# Minibinder mutations against a sugar ABC transporter permease

The site on this sugar ABC transporter permease from Mycetohabitans endofungorum posed a mixed chemical problem. A helix presented greasy valines and methionines between an acidic and a basic residue, while the neighboring loop and strand exposed backbone groups available for hydrogen bonding. A binder had to cover the nonpolar surface while accommodating the polar groups around it.

Target sequence: MLFHVSVALRDLVATRRALHAAFGAALGLNTVSIHNRNARAALQLQLAPHCVGDAMVVIMRSVPQAQFGMVCPSTRDRAH

Starting design, a 65-residue minibinder: MSVEEEIELIEKKAEKSKQYEAYLIIAEALMREYRENGGKSPEIERKLEEAIRYLRRKIEEQEAQ

Computed backbone of the complex, before any changes:
Amino acid sequence: MLFHVSVALRDLVATRRALHAAFGAALGLNTVSIHNRNARAALQLQLAPHCVGDAMVVIMRSVPQAQFGMVCPSTRDRAH
Amino acid sequence: MSVEEEIELIEKKAEKSKQYEAYLIIAEALMREYRENGGKSPEIERKLEEAIRYLRRKIEEQEAQ
Repeated sequence: MLFHVSVALRDLVATRRALHAAFGAALGLNTVSIHNRNARAALQLQLAPHCVGDAMVVIMRSVPQAQFGMVCPSTRDRAH
Repeated sequence: MSVEEEIELIEKKAEKSKQYEAYLIIAEALMREYRENGGKSPEIERKLEEAIRYLRRKIEEQEAQ
């Protein structure tokens, strides 16, 4: 399962660190874009469907400025 | 942040972004966590249920023709 989240740029390193600590190798995390004018970064997360809710709660609590975006199935979630 | 504040944040951000599916996933995870940790407040559980019902309704509205 794949979802996007936007975070303040100042929170980017802390967000990545917290997520890798919580989910480790099970986490697919990419920084998709950085917008210096807005001081925000867009992240793409890929996790097993049963982990996605817990990951979102971790982000919301750690990074209150986070804005969650589109959620969609990923090729990994289809087990091909 | 209190659970009540988390519920309000979810609803506010969902309405602003129109990304109701993401916020429904968060709300359901909060309800699961609340129940698993021995949540005792009927008012908090009711607010979570209402938020989940609101988010599901908005998703259905988006899917309608």

All structures and outcomes here were predicted by computation, and none was measured. Each trial was built on and compared with the working design, the best found up to that point. Mutated positions always belong to the binder.

## Trial 1: E to L at position 6, A to L at position 29

The calculation strongly disfavored this pair and gave no reliable complex. In the first helix, E6 had lain against target M60 and formed a salt bridge with target R61, which leucine cannot do. In the second helix, A29 had rested on target G53, where a larger side chain may not have fitted.

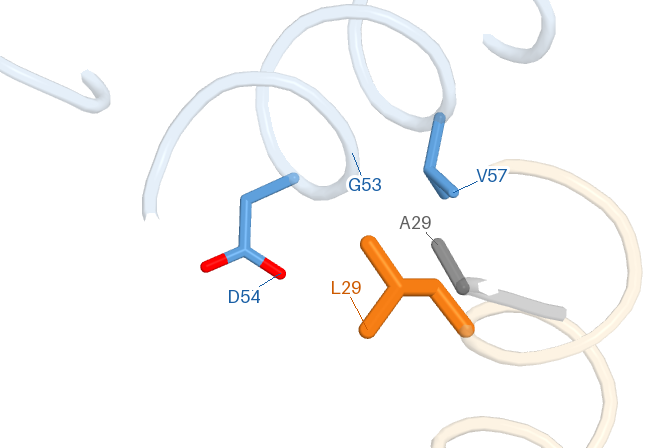
A to L at position 29 near target G53, D54 and V57, with the old side chain gray, the new one orange and target residues blue. Dashes in these pictures mark polar contacts in a single prediction; the discussion ignores those that don't recur across predictions.

## Trial 2: E to I at position 6, K to L at position 13

This variant ranked far lower, with no dependable binding geometry. It again removed the charge that paired with target R61, and it replaced K13, which had hydrogen-bonded to the backbone of target P64 and A66. Neither new side chain could supply those polar interactions.

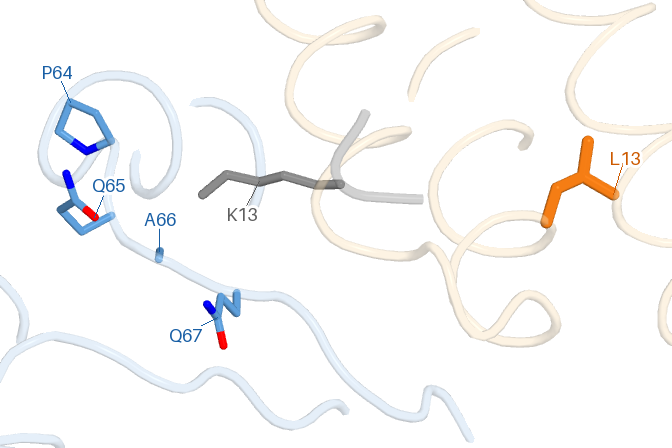
K to L at position 13, overlaid on the earlier pose beside target P64 through Q67.

## Trial 3: I to K at position 10, I to H at position 26

The modelled interaction became much weaker, and the binder's placement was uncertain. I10 had touched target M60, while I26 had covered target M56, M60 and F68. Charged or polar groups probably suited this greasy patch poorly.

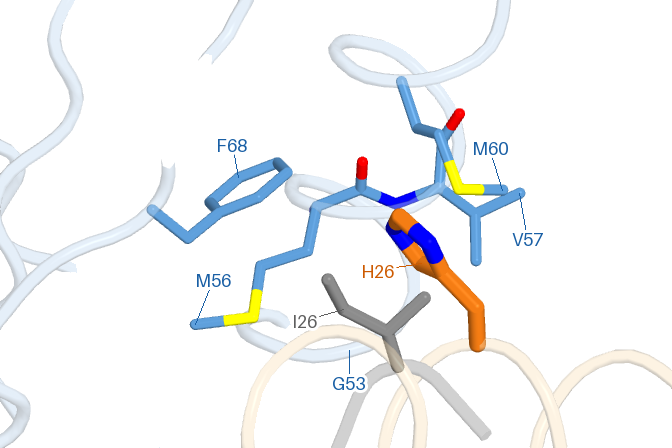
I to H at position 26, overlaid on the earlier pose near target M56, M60 and F68.

## Trial 4: Y to W at position 23, L to W at position 30

The two tryptophans were computed to be highly unfavorable, leaving no credible pose. Y23 had both lain against target F68 and hydrogen-bonded to its backbone, and L30 had met target V57 and M60. Losing the tyrosine hydroxyl or adding bulk could each have been responsible.

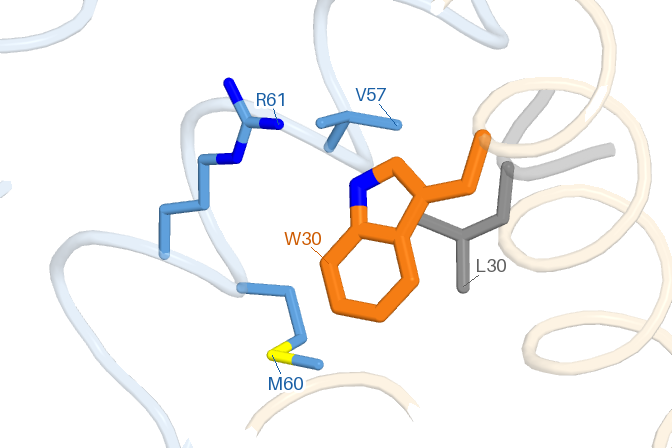
L to W at position 30 beside target V57, M60 and R61.

## Trial 5: Q to D at position 19, A to G at position 29

The pair ranked far lower and yielded no trustworthy complex. Q19, in a binder loop, had leaned on target G69, which a short, charged aspartate might cover poorly. Glycine removed the methyl group facing target G53 and may also have loosened the helix.

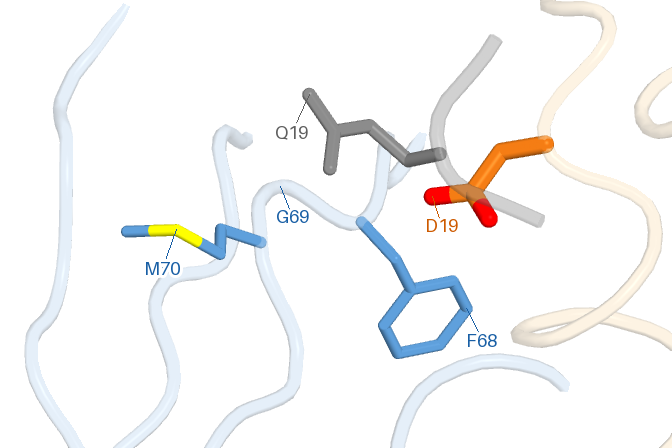
Q to D at position 19 near target F68, G69 and M70.

## Trial 6: K to Q at position 13, I to A at position 26

The modelled interface improved, and this variant became the working design. Q13 only grazed the target from P64 to Q67, giving up the lysine's hydrogen bonds. A26 kept target M56 but reached less of the patch than isoleucine had, while binder L9 gained contact with target P64. A smaller residue may have let the helices settle more comfortably, although neither mutation was tested alone.

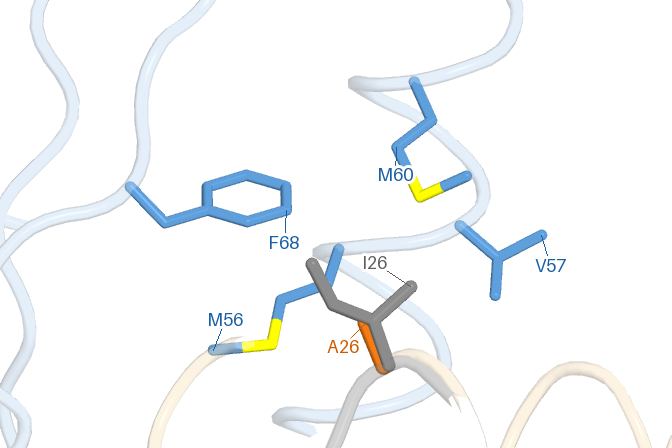
I to A at position 26 facing target M56, V57, M60 and F68.

## Trial 7: A to I at position 26, E to L at position 33

These changes were disfavored by the calculation. Isoleucine again spanned target M56, M60 and F68, but binder I25 lost target V52. Near the end of the second helix, L33 traded the salt bridge with target R61 for contact with target V57. Crowding at position 26 or the lost charge pair could explain the decline.

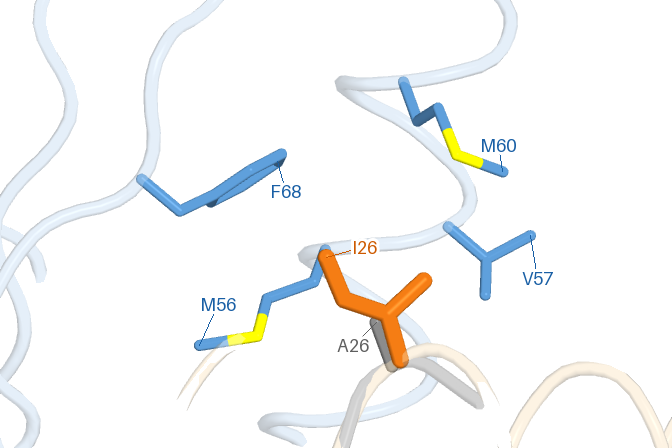
A to I at position 26 facing target M56, V57, M60 and F68.

## Trial 8: I to V at position 10, I to Y at position 25

The ranking was essentially unchanged, so the working design stayed. V10 still met target M60, and Y25 retained target V52, M56 and V71 while reaching target M1. Binder L30 gained target V57 as binder E6 slipped off target M60. Both mutated positions seemed to accept another hydrophobic shape.

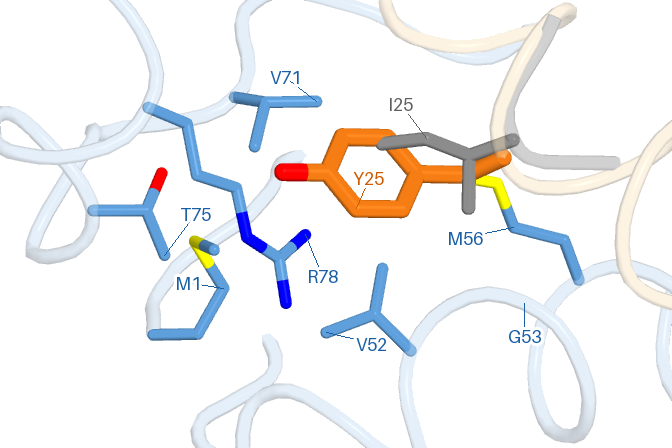
I to Y at position 25 among target M1, V52, M56 and V71.

## Trial 9: E to D at position 6, E to H at position 33

The modelled interaction got weaker. D6 preserved the salt bridge to target R61 and the contact with target M60, but no longer lay along the arginine. H33 lost its predecessor's bridge to R61 and found no stable partner, so the decline may reflect a looser hold on that end of the target helix.

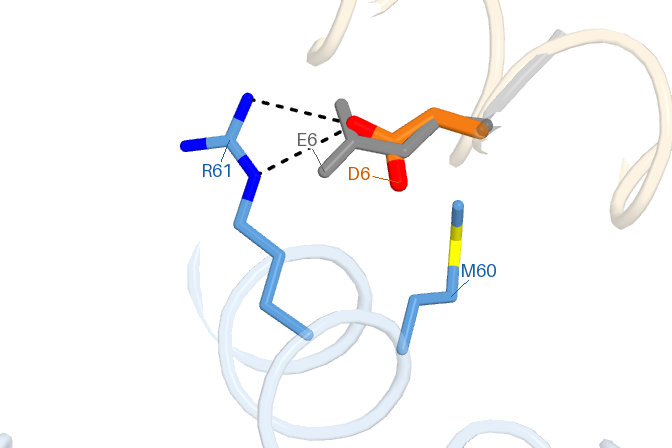
E to D at position 6 beside target M60 and R61.

## Trial 10: A to M at position 22, Y to V at position 23

This combination ranked far lower, without a convincing pose. A22 had skimmed target M56, F68, G69 and V71, perhaps leaving too little room for methionine. Valine offered neither the ring nor the hydroxyl with which Y23 had engaged target F68.

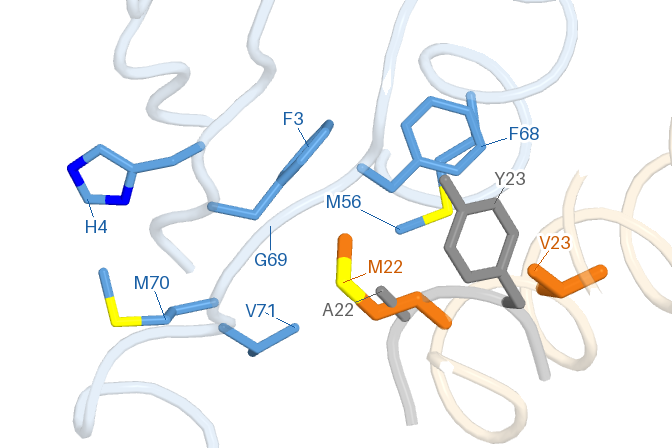
A to M at position 22 and Y to V at position 23 near target M56, F68, G69 and V71.

## Trial 11: Q to L at position 13, L to R at position 30

The modelled interface deteriorated sharply. L13 only brushed target P64 and A66. Where L30 had lightly touched target V57 and R61, arginine lay on V57 but brought its positive charge close to R61, and binder E6 lost its packing against target M60 and R61. Repulsion was a plausible cause, though leucine may also have suited the polar loop poorly.

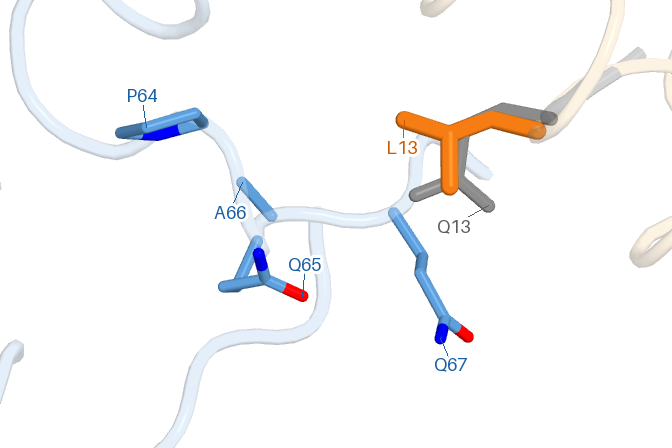
Q to L at position 13 beside target P64 through Q67.

## Trial 12: L to I at position 9, Q to H at position 13

The calculation showed no clear preference, and neither mutation was kept. H13 made firmer contact than glutamine, resting on target Q65 and hydrogen-bonding to the backbone of target A66. I9 merely grazed target P64, which leucine had covered, so gain and loss may have cancelled.

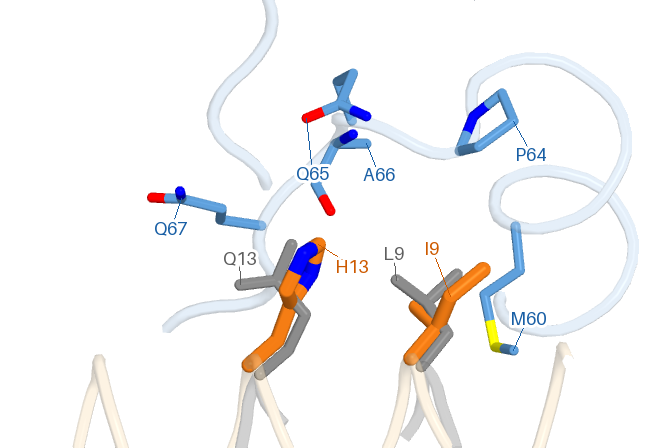
L to I at position 9 and Q to H at position 13 near target M60 and P64 through Q67.

## Trial 13: Q to R at position 19, E to R at position 33

The two arginines were favored by the calculation and entered the working design. R19 rested on target G69 as glutamine had. R33 switched salt-bridge partners from target R61 to target D54 and laid its chain across target V57. These contacts may have offset its proximity to the like charge of R61, but the gain could not be assigned to either mutation.

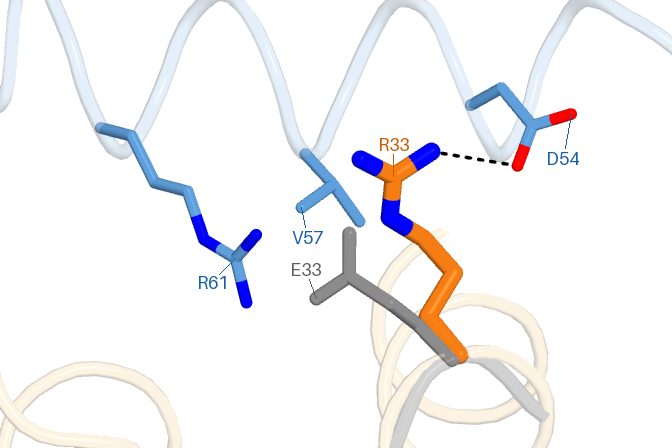
E to R at position 33 with target D54, V57 and R61.

## Trial 14: E to D at position 8, K to R at position 12

The ranking held about level, and the variant was set aside. Both changes conserved charge in the first helix, at positions with no lasting target contact before or after.

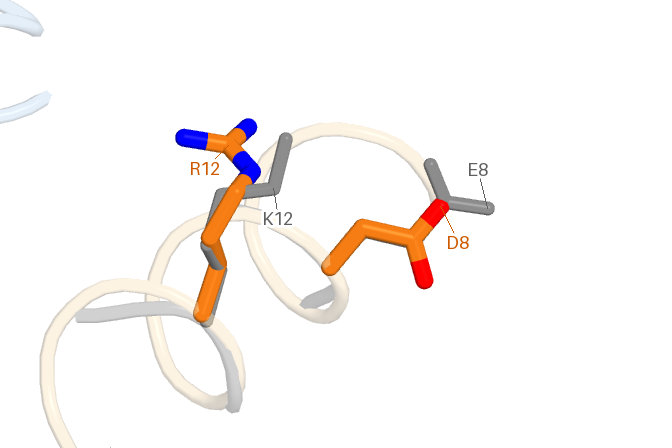
E to D at position 8 and K to R at position 12, with no target residue close enough to draw.

## Trial 15: K to R at position 16, R to I at position 33

This pair was computed to be roughly neutral and was not adopted. R16 just reached target Q67, where lysine had made no steady contact. I33 kept target V57 while shedding both the bridge to target D54 and the repulsion from target R61, effects that may have balanced.

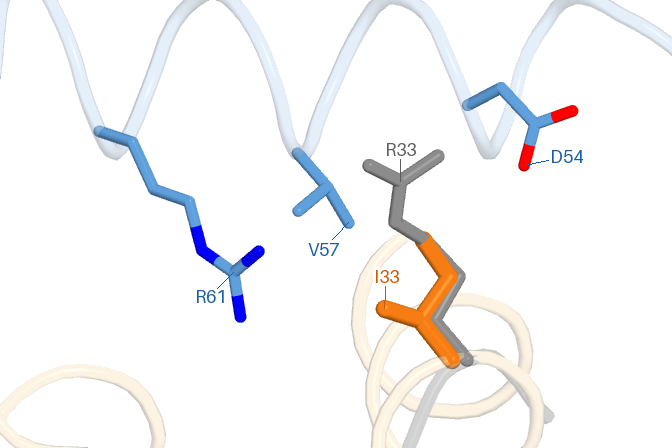
R to I at position 33 with target D54, V57 and R61.

## Trial 16: R to I at position 33, E to R at position 50

Again the modelled interaction scarcely changed, leaving the working design in place. Position 50, in the third helix, stayed clear of the target with either charge. I33 once more touched only target V57, suggesting that the bridge to target D54 was dispensable when this nonpolar contact remained.

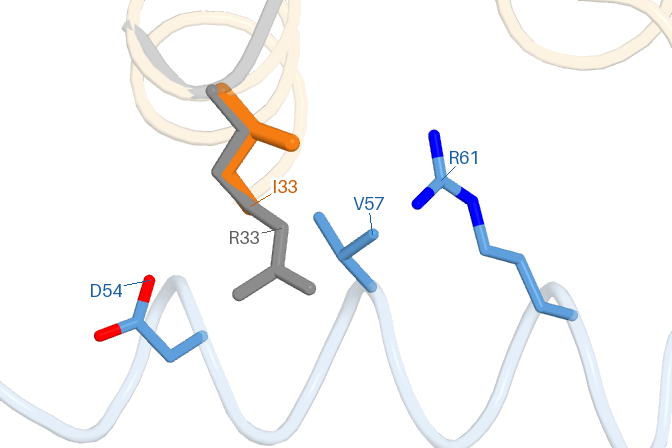
R to I at position 33 beside target D54, V57 and R61.

## Trial 17: R to K at position 19, A to N at position 26

The calculation heavily disfavored this variant and could not place it reliably. A26 had nestled against target M56 and F68, where a larger, polar amide would probably lack hydrogen-bond partners. Lysine kept the charge of R19, but might not have matched its fit on target G69.

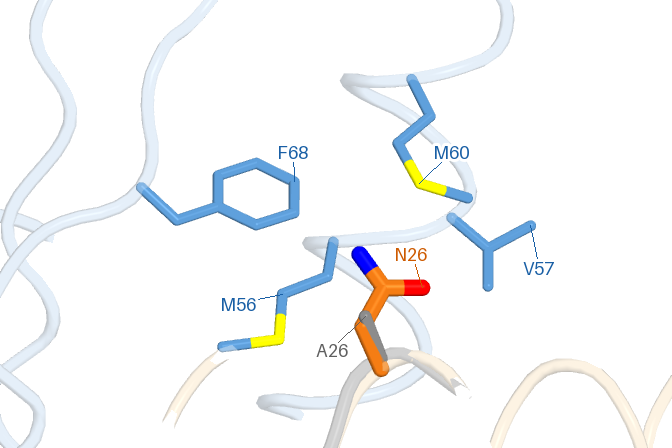
A to N at position 26, overlaid on the earlier pose near target M56, M60 and F68.

## Trial 18: A to Q at position 22, A to M at position 26

The variant ranked far lower. Q22 pressed more firmly than alanine on target M56, F68 and G69, hydrogen-bonding to the G69 backbone, and M26 extended to target V57 and M60. However, binder Y23 lost its hydrogen bond to target F68, binder I25 lost target V71, and binder R19 left target G69 for the F68 backbone. The added bulk apparently displaced neighboring contacts.

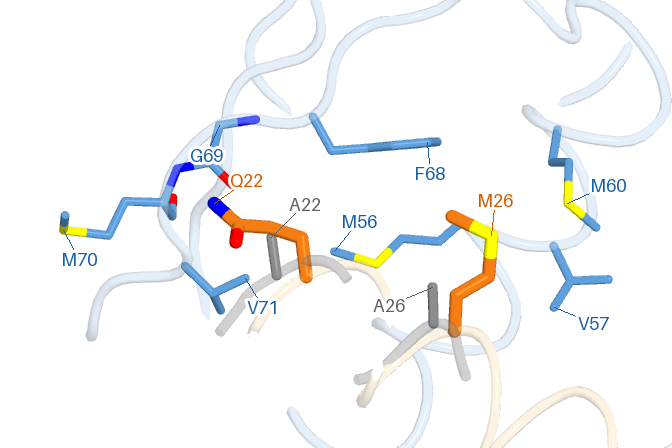
A to Q at position 22 and A to M at position 26 near target M56, M60, F68 and G69.

## The final design

The best design came from trial 13. It carried Q13, R19, A26 and R33, ranked far higher than the start, and had a confidently predicted interface.

Final sequence: MSVEEEIELIEKQAEKSKRYEAYLIAAEALMRRYRENGGKSPEIERKLEEAIRYLRRKIEEQEAQ

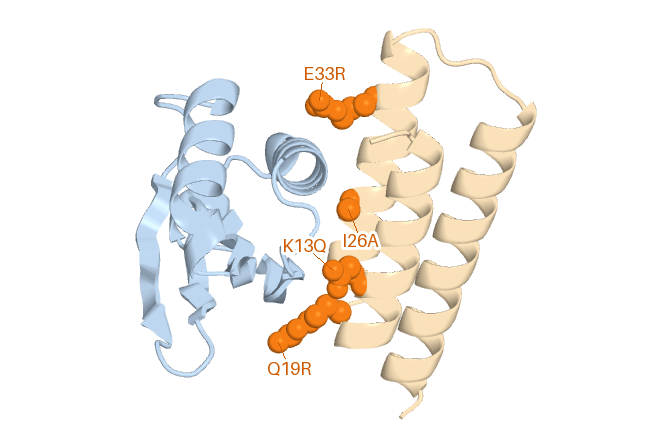
The final complex, with the target pale blue, the binder pale orange and side chains that differ from the start as orange spheres.

## What this target wants from a binder

The predictions favored a close-fitting nonpolar center, although mutations always came in pairs, so single-position preferences remain inferences. Binder L9 and I10 covered target M60, with L9 also on target P64, and binder I25 covered target V52, M56 and V71. Valine at position 10 and tyrosine at 25 were tolerated together. Alanine was preferred at binder positions 22, 26 and 29, and tyrosine at 23, where it supplied both packing and a backbone hydrogen bond to target F68.

Around that center, the calculation favored binder E6 paired with target R61, a polar residue at 13, and R19 over target G69. Position 33 accepted arginine or isoleucine against target V57, and binder R32 also bridged to target D54 in the final model. The changes to avoid, on these predictions, were enlarging the alanines, putting charged or polar groups into the greasy patch, replacing E6 or Y23, and placing tryptophan or arginine at position 30.